# Mutations in a helical minibinder against MazF

The target was MazF, a bacterial toxin that cleaves mRNA. Its binding site combined a helix bearing arginines and nonpolar residues, a largely hydrophobic loop with one aspartate, and the C-terminal tail.

Target sequence: MVKRGDIISAVLPGDYGKPRPVLVVQSDLFDQHPSVTVLPITSHMVDAPLFRLSLDPERTGLNRPSQVMIDKATTIARKRLVQPIGRMPEDDMLRLNRLLAVFMGIVT

Starting binder, 76 residues: DDDEFDALKSAFNFFKFQSKNGGSSANSAFRKFMLDTLETLIDIFKDMKKKGKDKSAEAKLLLKIIKKIVTKLLSS

A model of the two together, with the target as the first chain:
């Protein structure tokens, strides 16, 4: 069962079938909904702390240093999720919640 | 910019001190989340300042966000 905080390879629209890691941010209360909202994960590192959250490969199951793209939320069909990679550490997920809430205007 | 950030940081420190003595209310958990978020943003700005990036466009946006959160906490 896919849960919020899971890191999973997925085929995003426009990626020509190439799977890439994504972070599931959709509430588990919506696990019967046919789509899932995710944030892409990239290994192209930039110094943009409002829009990127850095992830440690040793703590996440990723194979290199990577960043969650907070500003690139996308909704995909659940069938586009391919293979589990790992799970977001609790402290990283708390920080993600804060930065996502800022980006989405929930705390302003 | 440096004066504005220092003032906002001082307001945050005051809110954090007050929250230790605050009574319970329906909004206490969300107020705590706002304070935790504000702390995260202040730490980000401190890091930008350490890197000499505190006058960048991103740093100016961050100060605007911090100010909006502080203003919202003042009105609660």
């Amino acid at each position: 069962m896919v849960k919020r905080g899971d890191i999973i390879s997925a085929v995003l629209p426009g990626d020509y079938g190439k799977p890439r890691p994504v972070l599931v941010v959709q509430s588990d209360l919506f696990d019967q909904h046919p789509s899932v909202t995710v944030l892409p994960i990239t290994s192209h590192m930039v110094d943009a702390p409002l829009f990127r959250l850095s992830l440690d490969p040793e703590r996440t199951g990723l194979n290199r240093p990577s960043q969650v793209m907070i500003d690139k939320a996308t909704t995909i069909a659940r069938k586009r999720l391919v293979q589990p990679i790992g799970r977001m550490p609790e402290d990283d997920m708390l920080r993600l919640n804060r930065l996502l809430a800022v980006f989405m205007g929930i705390v302003t | 910019d440096d004066d504005e950030f220092d003032a906002l940081k001082s307001a945050f420190n005051f809110f954090k001190f007050q929250s230790k003595n605050g009574g319970s209310s329906a909004n206490s958990a969300f107020r705590k989340f706002m304070l935790d978020t504000l702390e995260t943003l202040i730490d980000i700005f401190k890091d930008m300042k350490k890197k000499g990036k505190d006058k960048s466009a991103e740093a100016k946006l961050l100060l605007k966000i911090i100010k909006k959160i502080v203003t919202k906490l003042l009105s609660s």

All structures and outcomes here were computed rather than measured, and real binding may differ.

In the starting model, the binder's second helix lay across the site. Binder Phe30, Phe33 and Met34 met the target's tail at Ile106 and Val107, while binder Phe33, Asp36, Thr37, Thr40 and Leu41 faced the target helix between Arg95 and Val102. Binder Ile44 and Met48 touched target Pro49, and binder Lys51 and Lys53 formed salt bridges with target Asp47. The third helix ran from the target's loop, around Leu50, to its Thr108.

Each trial mutated the best binder so far, called the reference, and was compared with it.

## Trial 1: Ala29Pro, Thr37Val

With proline in place of Ala29 and valine in place of Thr37, the predicted outcome was a gain of affinity. Valine kept threonine's contact with target Arg98 and added target Val107. Exchanging a hydroxyl for a methyl group plausibly suited these nonpolar surroundings. Position 29 made no steady contact before or after, although an indirect contribution remained possible. Both mutations were carried forward.

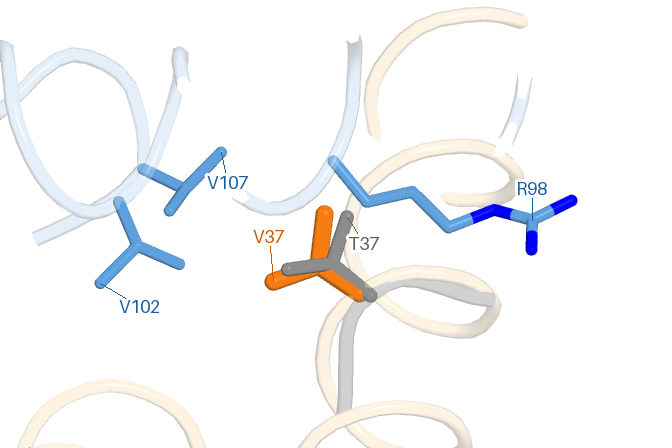
Valine in place of Thr37 (old side chain gray, new orange), with target Arg98, Val102 and Val107 in blue. These views use one predicted model apiece and draw its polar contacts as dashes; the discussion ignores those that don't recur across predictions.

## Trial 2: Phe30Leu, Lys51Gln, Leu61Lys, Ile65Glu

Leucine in place of Phe30, glutamine in place of Lys51, lysine in place of Leu61 and glutamate in place of Ile65 put predicted binding far below the reference. Positions 30, 61 and 65 lost their contacts with target Ile106, Leu50 and Val102, respectively, and Gln51 only grazed target Asp47. Charges facing hydrophobic residues were probably costly, but the four effects could not be separated.

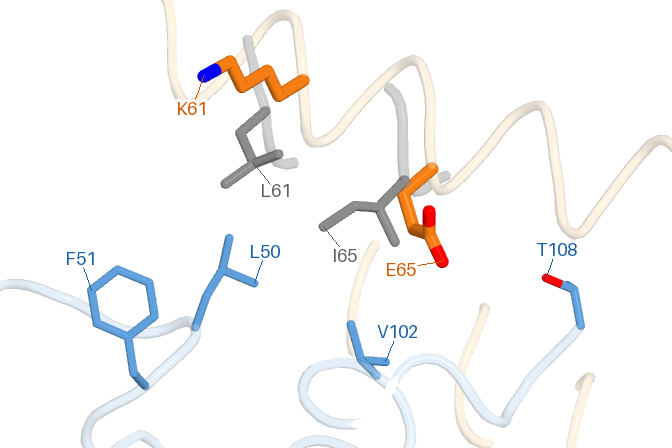
Glutamate and lysine in place of Ile65 and Leu61, with target Leu50 and Val102.

## Trial 3: Phe33Tyr, Leu41Trp, Ile69Tyr, Lys72Ala

With tyrosine in place of both Phe33 and Ile69, tryptophan in place of Leu41 and alanine in place of Lys72, modelled recognition of the target was far poorer. The variant could not be placed reliably, so its contacts were unknown. Binder Phe33 and Leu41 had rested against target Ala101 and Val102, where larger rings may have lacked room.

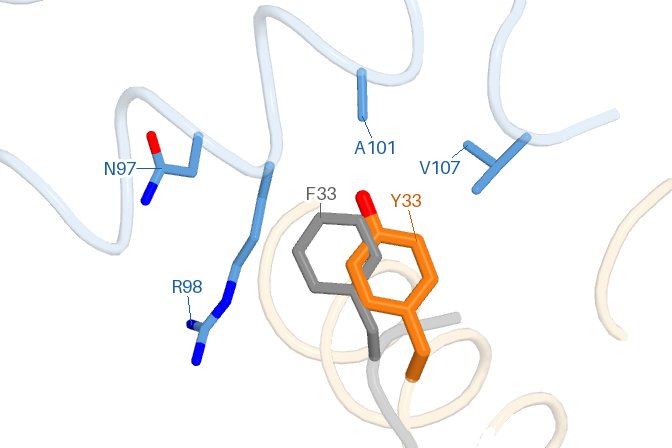
Tyrosine in place of Phe33, with target Arg98, Ala101 and Val107.

## Trial 4: Phe33Gln, Val37Thr

Predicted affinity with glutamine in place of Phe33 and threonine in place of Val37 was compromised. The phenyl ring had spanned target Arg98, Ala101 and Val107, whereas glutamine reached only Val107, which Thr37 no longer touched. Binder Thr40 gained a hydrogen bond to target Arg98, apparently too little to offset the lost nonpolar packing.

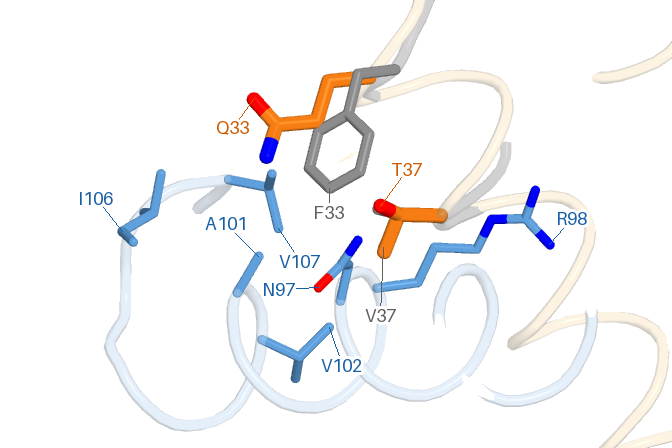
Glutamine and threonine in place of Phe33 and Val37, with target Arg98, Ala101 and Val107.

## Trial 5: Ile42Val, Glu58Tyr

Following the introduction of valine in place of Ile42 and tyrosine in place of Glu58, the complex showed impaired computed binding. Position 42 stayed off the interface. Glutamate had only skimmed the target loop, while tyrosine lay against target Ala48 through Phe51 and hydrogen-bonded to the Leu50 backbone. Binder Met48 lost target Pro49, but the contacts did not clearly explain the decline.

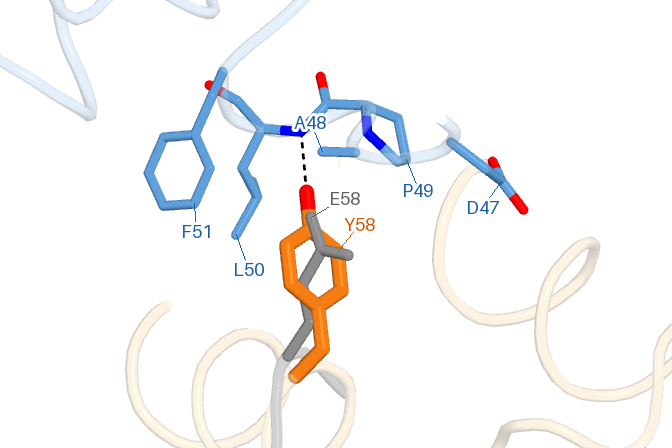
Tyrosine in place of Glu58, with target Asp47 through Phe51.

## Trial 6: Asp36Ser, Val37Asp

Once serine stood in place of Asp36 and aspartate in place of Val37, the predicted interaction weakened sharply. Ser36 largely withdrew from target Arg98, while Asp37 kept valine's contacts with target Arg98 and Val107. Stripping water from a carboxylate in this nonpolar patch was a likely penalty, despite the nearby arginine.

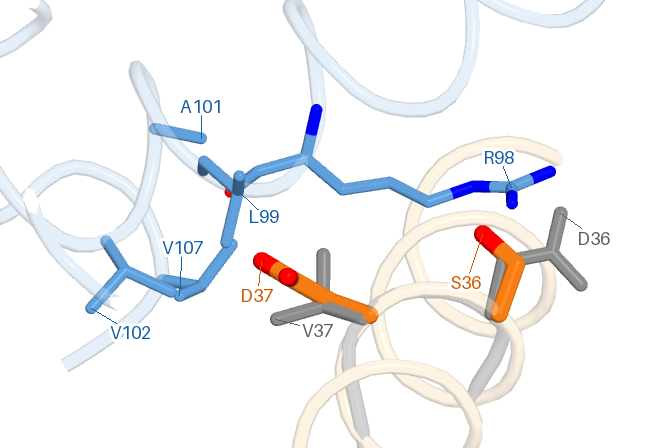
Aspartate and serine in place of Val37 and Asp36, with target Arg98, Val102 and Val107.

## Trial 7: Lys51Leu, Leu62Met

For leucine in place of Lys51 and methionine in place of Leu62, the predicted outcome was a loss of affinity. Methionine preserved the contact with target Leu50, but uncharged Leu51 gave up the salt bridge to target Asp47, the likelier cause.

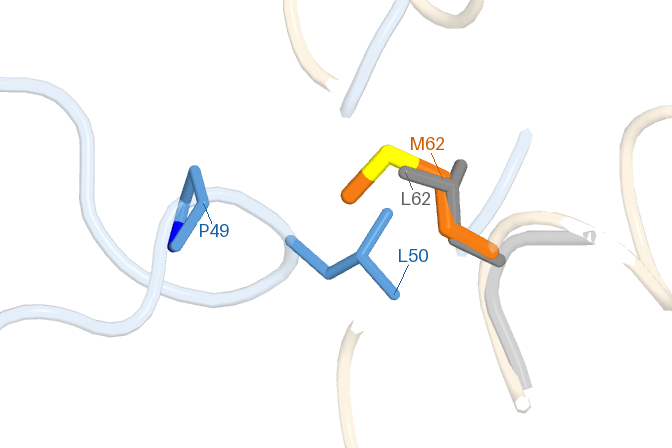
Methionine in place of Leu62, with target Pro49 and Leu50.

## Trial 8: Ile44Met, Leu61Phe

Methionine in place of Ile44 and phenylalanine in place of Leu61 left computed binding about level with the reference. Met44 kept target Pro49 and extended to Leu50, which Phe61 touched as leucine had. This hydrophobic loop seemed to accept different nonpolar shapes without rewarding them. Neither mutation was retained.

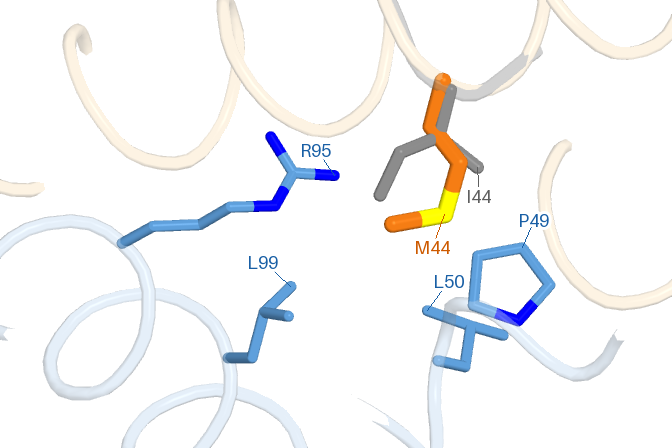
Methionine in place of Ile44, with target Pro49, Leu50, Arg95 and Leu99.

## Trial 9: Leu41Met, Leu62Met

In the variant with methionine in place of both Leu41 and Leu62, predicted recognition was essentially intact. The methionines preserved contacts with target Val102 and Leu50, respectively, and the reference was kept. Tolerance of Met62 here further implicated the loss of Lys51 in trial 7.

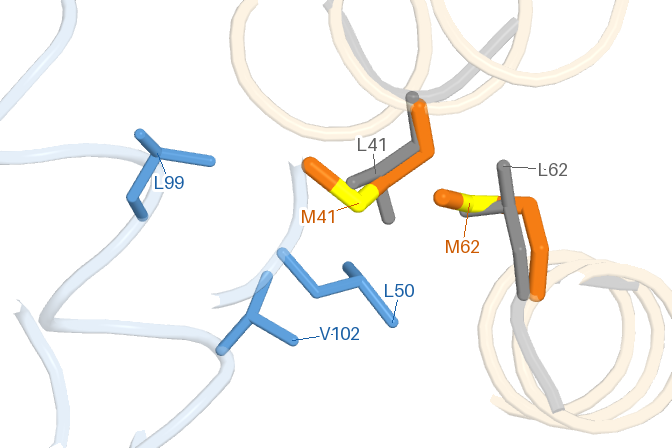
Methionines in place of Leu41 and Leu62, with target Leu50, Leu99 and Val102.

## Trial 10: Thr40Asp, Lys51Arg, Lys53Asn, Ile69Asn

With aspartate in place of Thr40, arginine in place of Lys51 and asparagine in place of both Lys53 and Ile69, expected affinity was severely compromised. Where threonine had made only light contact, Asp40 formed salt bridges with target Arg95 and Arg98. Arg51 kept the bridge to target Asp47, Asn53 made only a hydrogen bond there, and position 69 still skimmed the target's tail. However, binder Phe33, Asp36 and Ile65 lost target Val107, Arg98 and Val102, respectively, suggesting that new charge pairs could not replace packing.

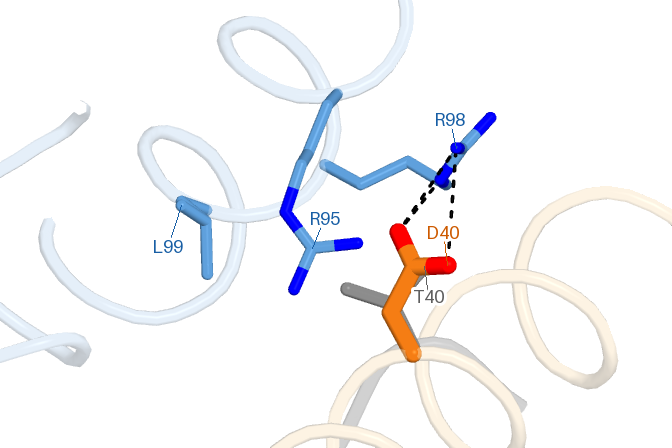
Aspartate in place of Thr40, with target Arg95, Arg98 and Leu99.

## Trial 11: Phe33Tyr, Val37Tyr, Glu58Leu, Leu62Phe

With tyrosine in place of both Phe33 and Val37, leucine in place of Glu58 and phenylalanine in place of Leu62, the complex showed greatly impaired predicted binding. No dependable arrangement of the two proteins emerged. Binder positions 33 and 37, one helical turn apart, had shared target Arg98 and Val107, so two tyrosines may have crowded that patch.

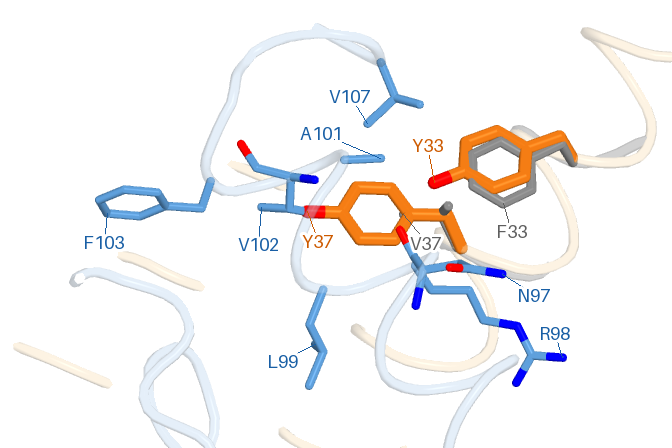
Tyrosines in place of Phe33 and Val37, overlaid on the reference pose, with target Arg98, Ala101, Val102 and Val107.

## Trial 12: Phe30Gly, Asp36Glu, Ile44Glu, Leu62Gln

Once glycine stood in place of Phe30, glutamate in place of both Asp36 and Ile44, and glutamine in place of Leu62, the modelled interaction weakened greatly. Positions 36, 44 and 62 still touched target Arg98, Pro49 and Leu50, and Glu44 added a salt bridge to target Arg95. Gly30, however, lost target Ile106. Removing the ring, loosening the helix and setting polar groups against the hydrophobic loop could all have contributed.

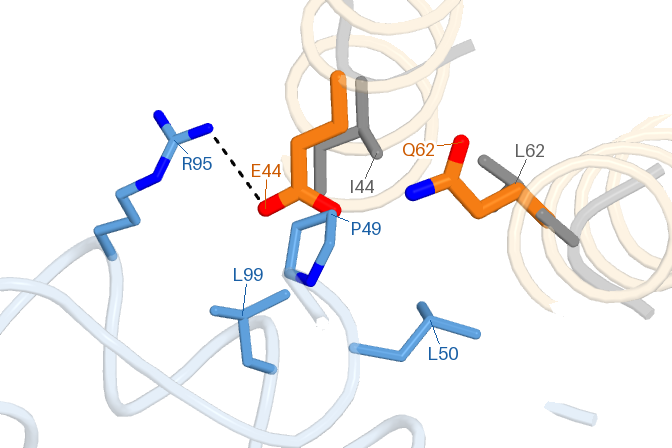
Glutamate and glutamine in place of Ile44 and Leu62, with target Pro49, Leu50 and Arg95.

## Trial 13: Phe30Tyr, Val37Ala, Thr40Ile, Leu61Ile

For tyrosine in place of Phe30, alanine in place of Val37 and isoleucine in place of both Thr40 and Leu61, the prediction was a large loss of affinity. Ile40 sat more firmly against target Arg95, Arg98 and Leu99. Positions 30, 37 and 61 lost target Ile106, Val107 and Leu50, respectively, which together may have outweighed that gain.

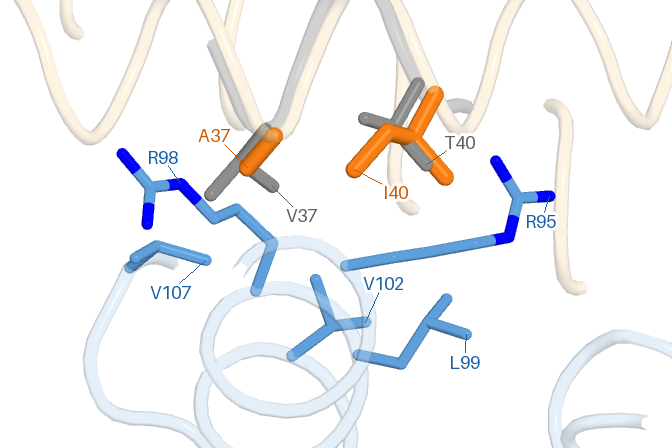
Isoleucine and alanine in place of Thr40 and Val37, with target Arg95, Arg98, Leu99 and Val107.

## Trial 14: Val37Ala, Leu62Thr

Alanine in place of Val37 and threonine in place of Leu62 left predicted binding roughly level with the reference, which was kept. Ala37 held target Arg98 but lost Val107, and Thr62 only brushed target Leu50. Neither diminished contact appeared essential, which pointed to the other mutations in trial 13. Avoiding polarity at position 37 may have mattered more than reaching the tail.

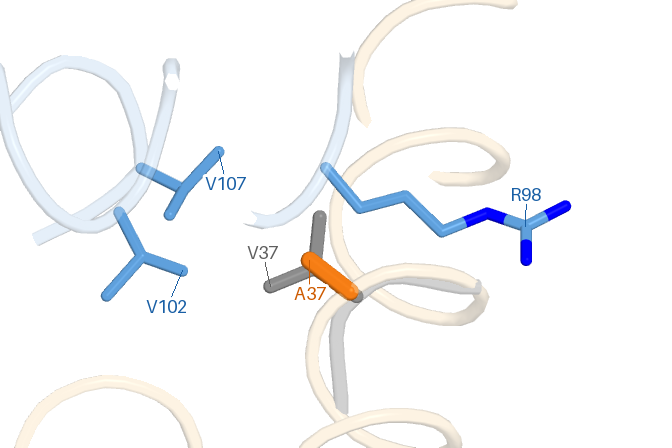
Alanine in place of Val37, with target Arg98, Val102 and Val107.

## Trial 15: Phe33Trp, Val37Ser, Thr40His, Leu62Met

With tryptophan in place of Phe33, serine in place of Val37, histidine in place of Thr40 and methionine in place of Leu62, computed recognition was far poorer. Trp33 exchanged target Arg98 for Ile106, and Ser37 made only glancing contacts. His40 lay against the target helix, and Met62 kept target Leu50. An oversized ring at 33 and a hydroxyl at 37 were plausible causes, though neither was isolated.

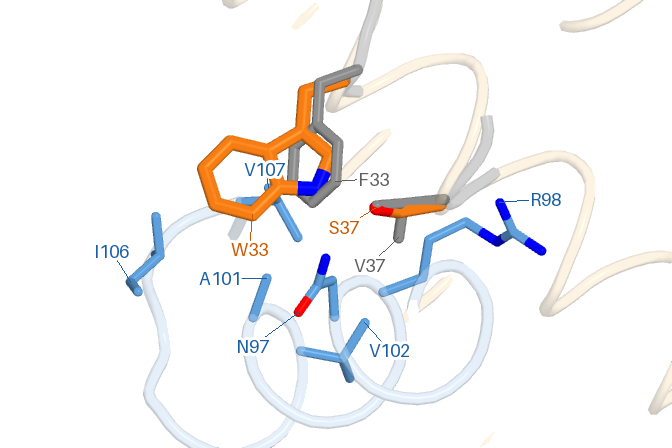
Tryptophan and serine in place of Phe33 and Val37, with target Arg98, Ala101, Ile106 and Val107.

## Trial 16: Asp1Ser, Phe15Leu, Lys49Met, Glu58Gln

With serine in place of Asp1, leucine in place of Phe15, methionine in place of Lys49 and glutamine in place of Glu58, predicted affinity was improved. Where glutamate had skimmed the loop, Gln58 hydrogen-bonded to the backbone of target Asp47 and rested against Ala48. The neutral amide may also have relieved repulsion from that aspartate. Binder Asp36 lost target Arg98. The other three mutated positions had no steady target contact, but indirect effects could not be excluded. All four mutations were carried forward.

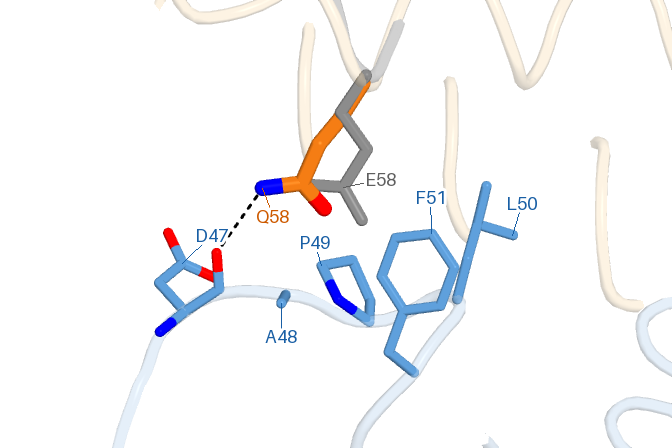
Glutamine in place of Glu58, with target Asp47 through Phe51.

## The resulting design

The best design came from trial 16 and carried Ser1, Leu15, Pro29, Val37, Met49 and Gln58. Its predicted binding was far better than that of the starting binder, and its interface was modelled with confidence.

Final sequence: SDDEFDALKSAFNFLKFQSKNGGSSANSPFRKFMLDVLETLIDIFKDMMKKGKDKSAQAKLLLKIIKKIVTKLLSS

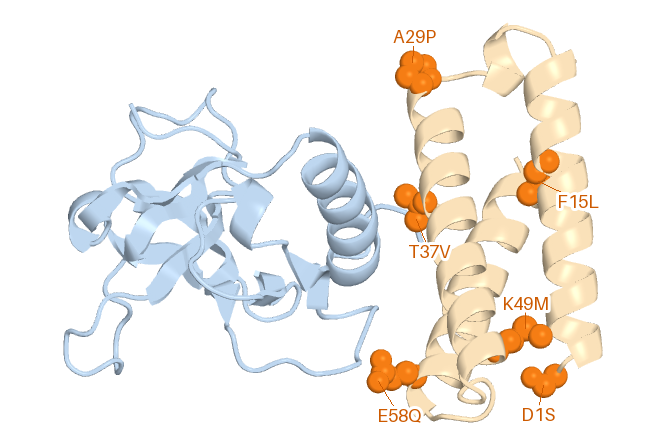
The final complex, with the target pale blue, the binder pale orange and side chains that differ from the start as orange spheres.

## What MazF wanted from a binder

The predictions favored a closely fitted hydrophobic face. Binder Phe30, Phe33 and Met34 covered the target's tail, with phenylalanine preferred at 30 and 33, although its replacements always accompanied other mutations. Position 37 suited a small nonpolar residue, valine or alanine. Binder Leu41 and Ile65 covered target Val102, while binder Ile44, Met48, Leu61 and Leu62 covered target Pro49 and Leu50. Methionine was tolerated at 41, 44 and 62, phenylalanine at 61 and threonine at 62.

Around target Asp47, the predictions favored positive charges at binder positions 51 and 53 and, tentatively, a neutral amide at 58. They disfavored designs with larger rings at 33, bulky or polar residues at 37, or charges against the hydrophobic patches. Added salt bridges to the target's arginines did not rescue designs that gave up nonpolar packing.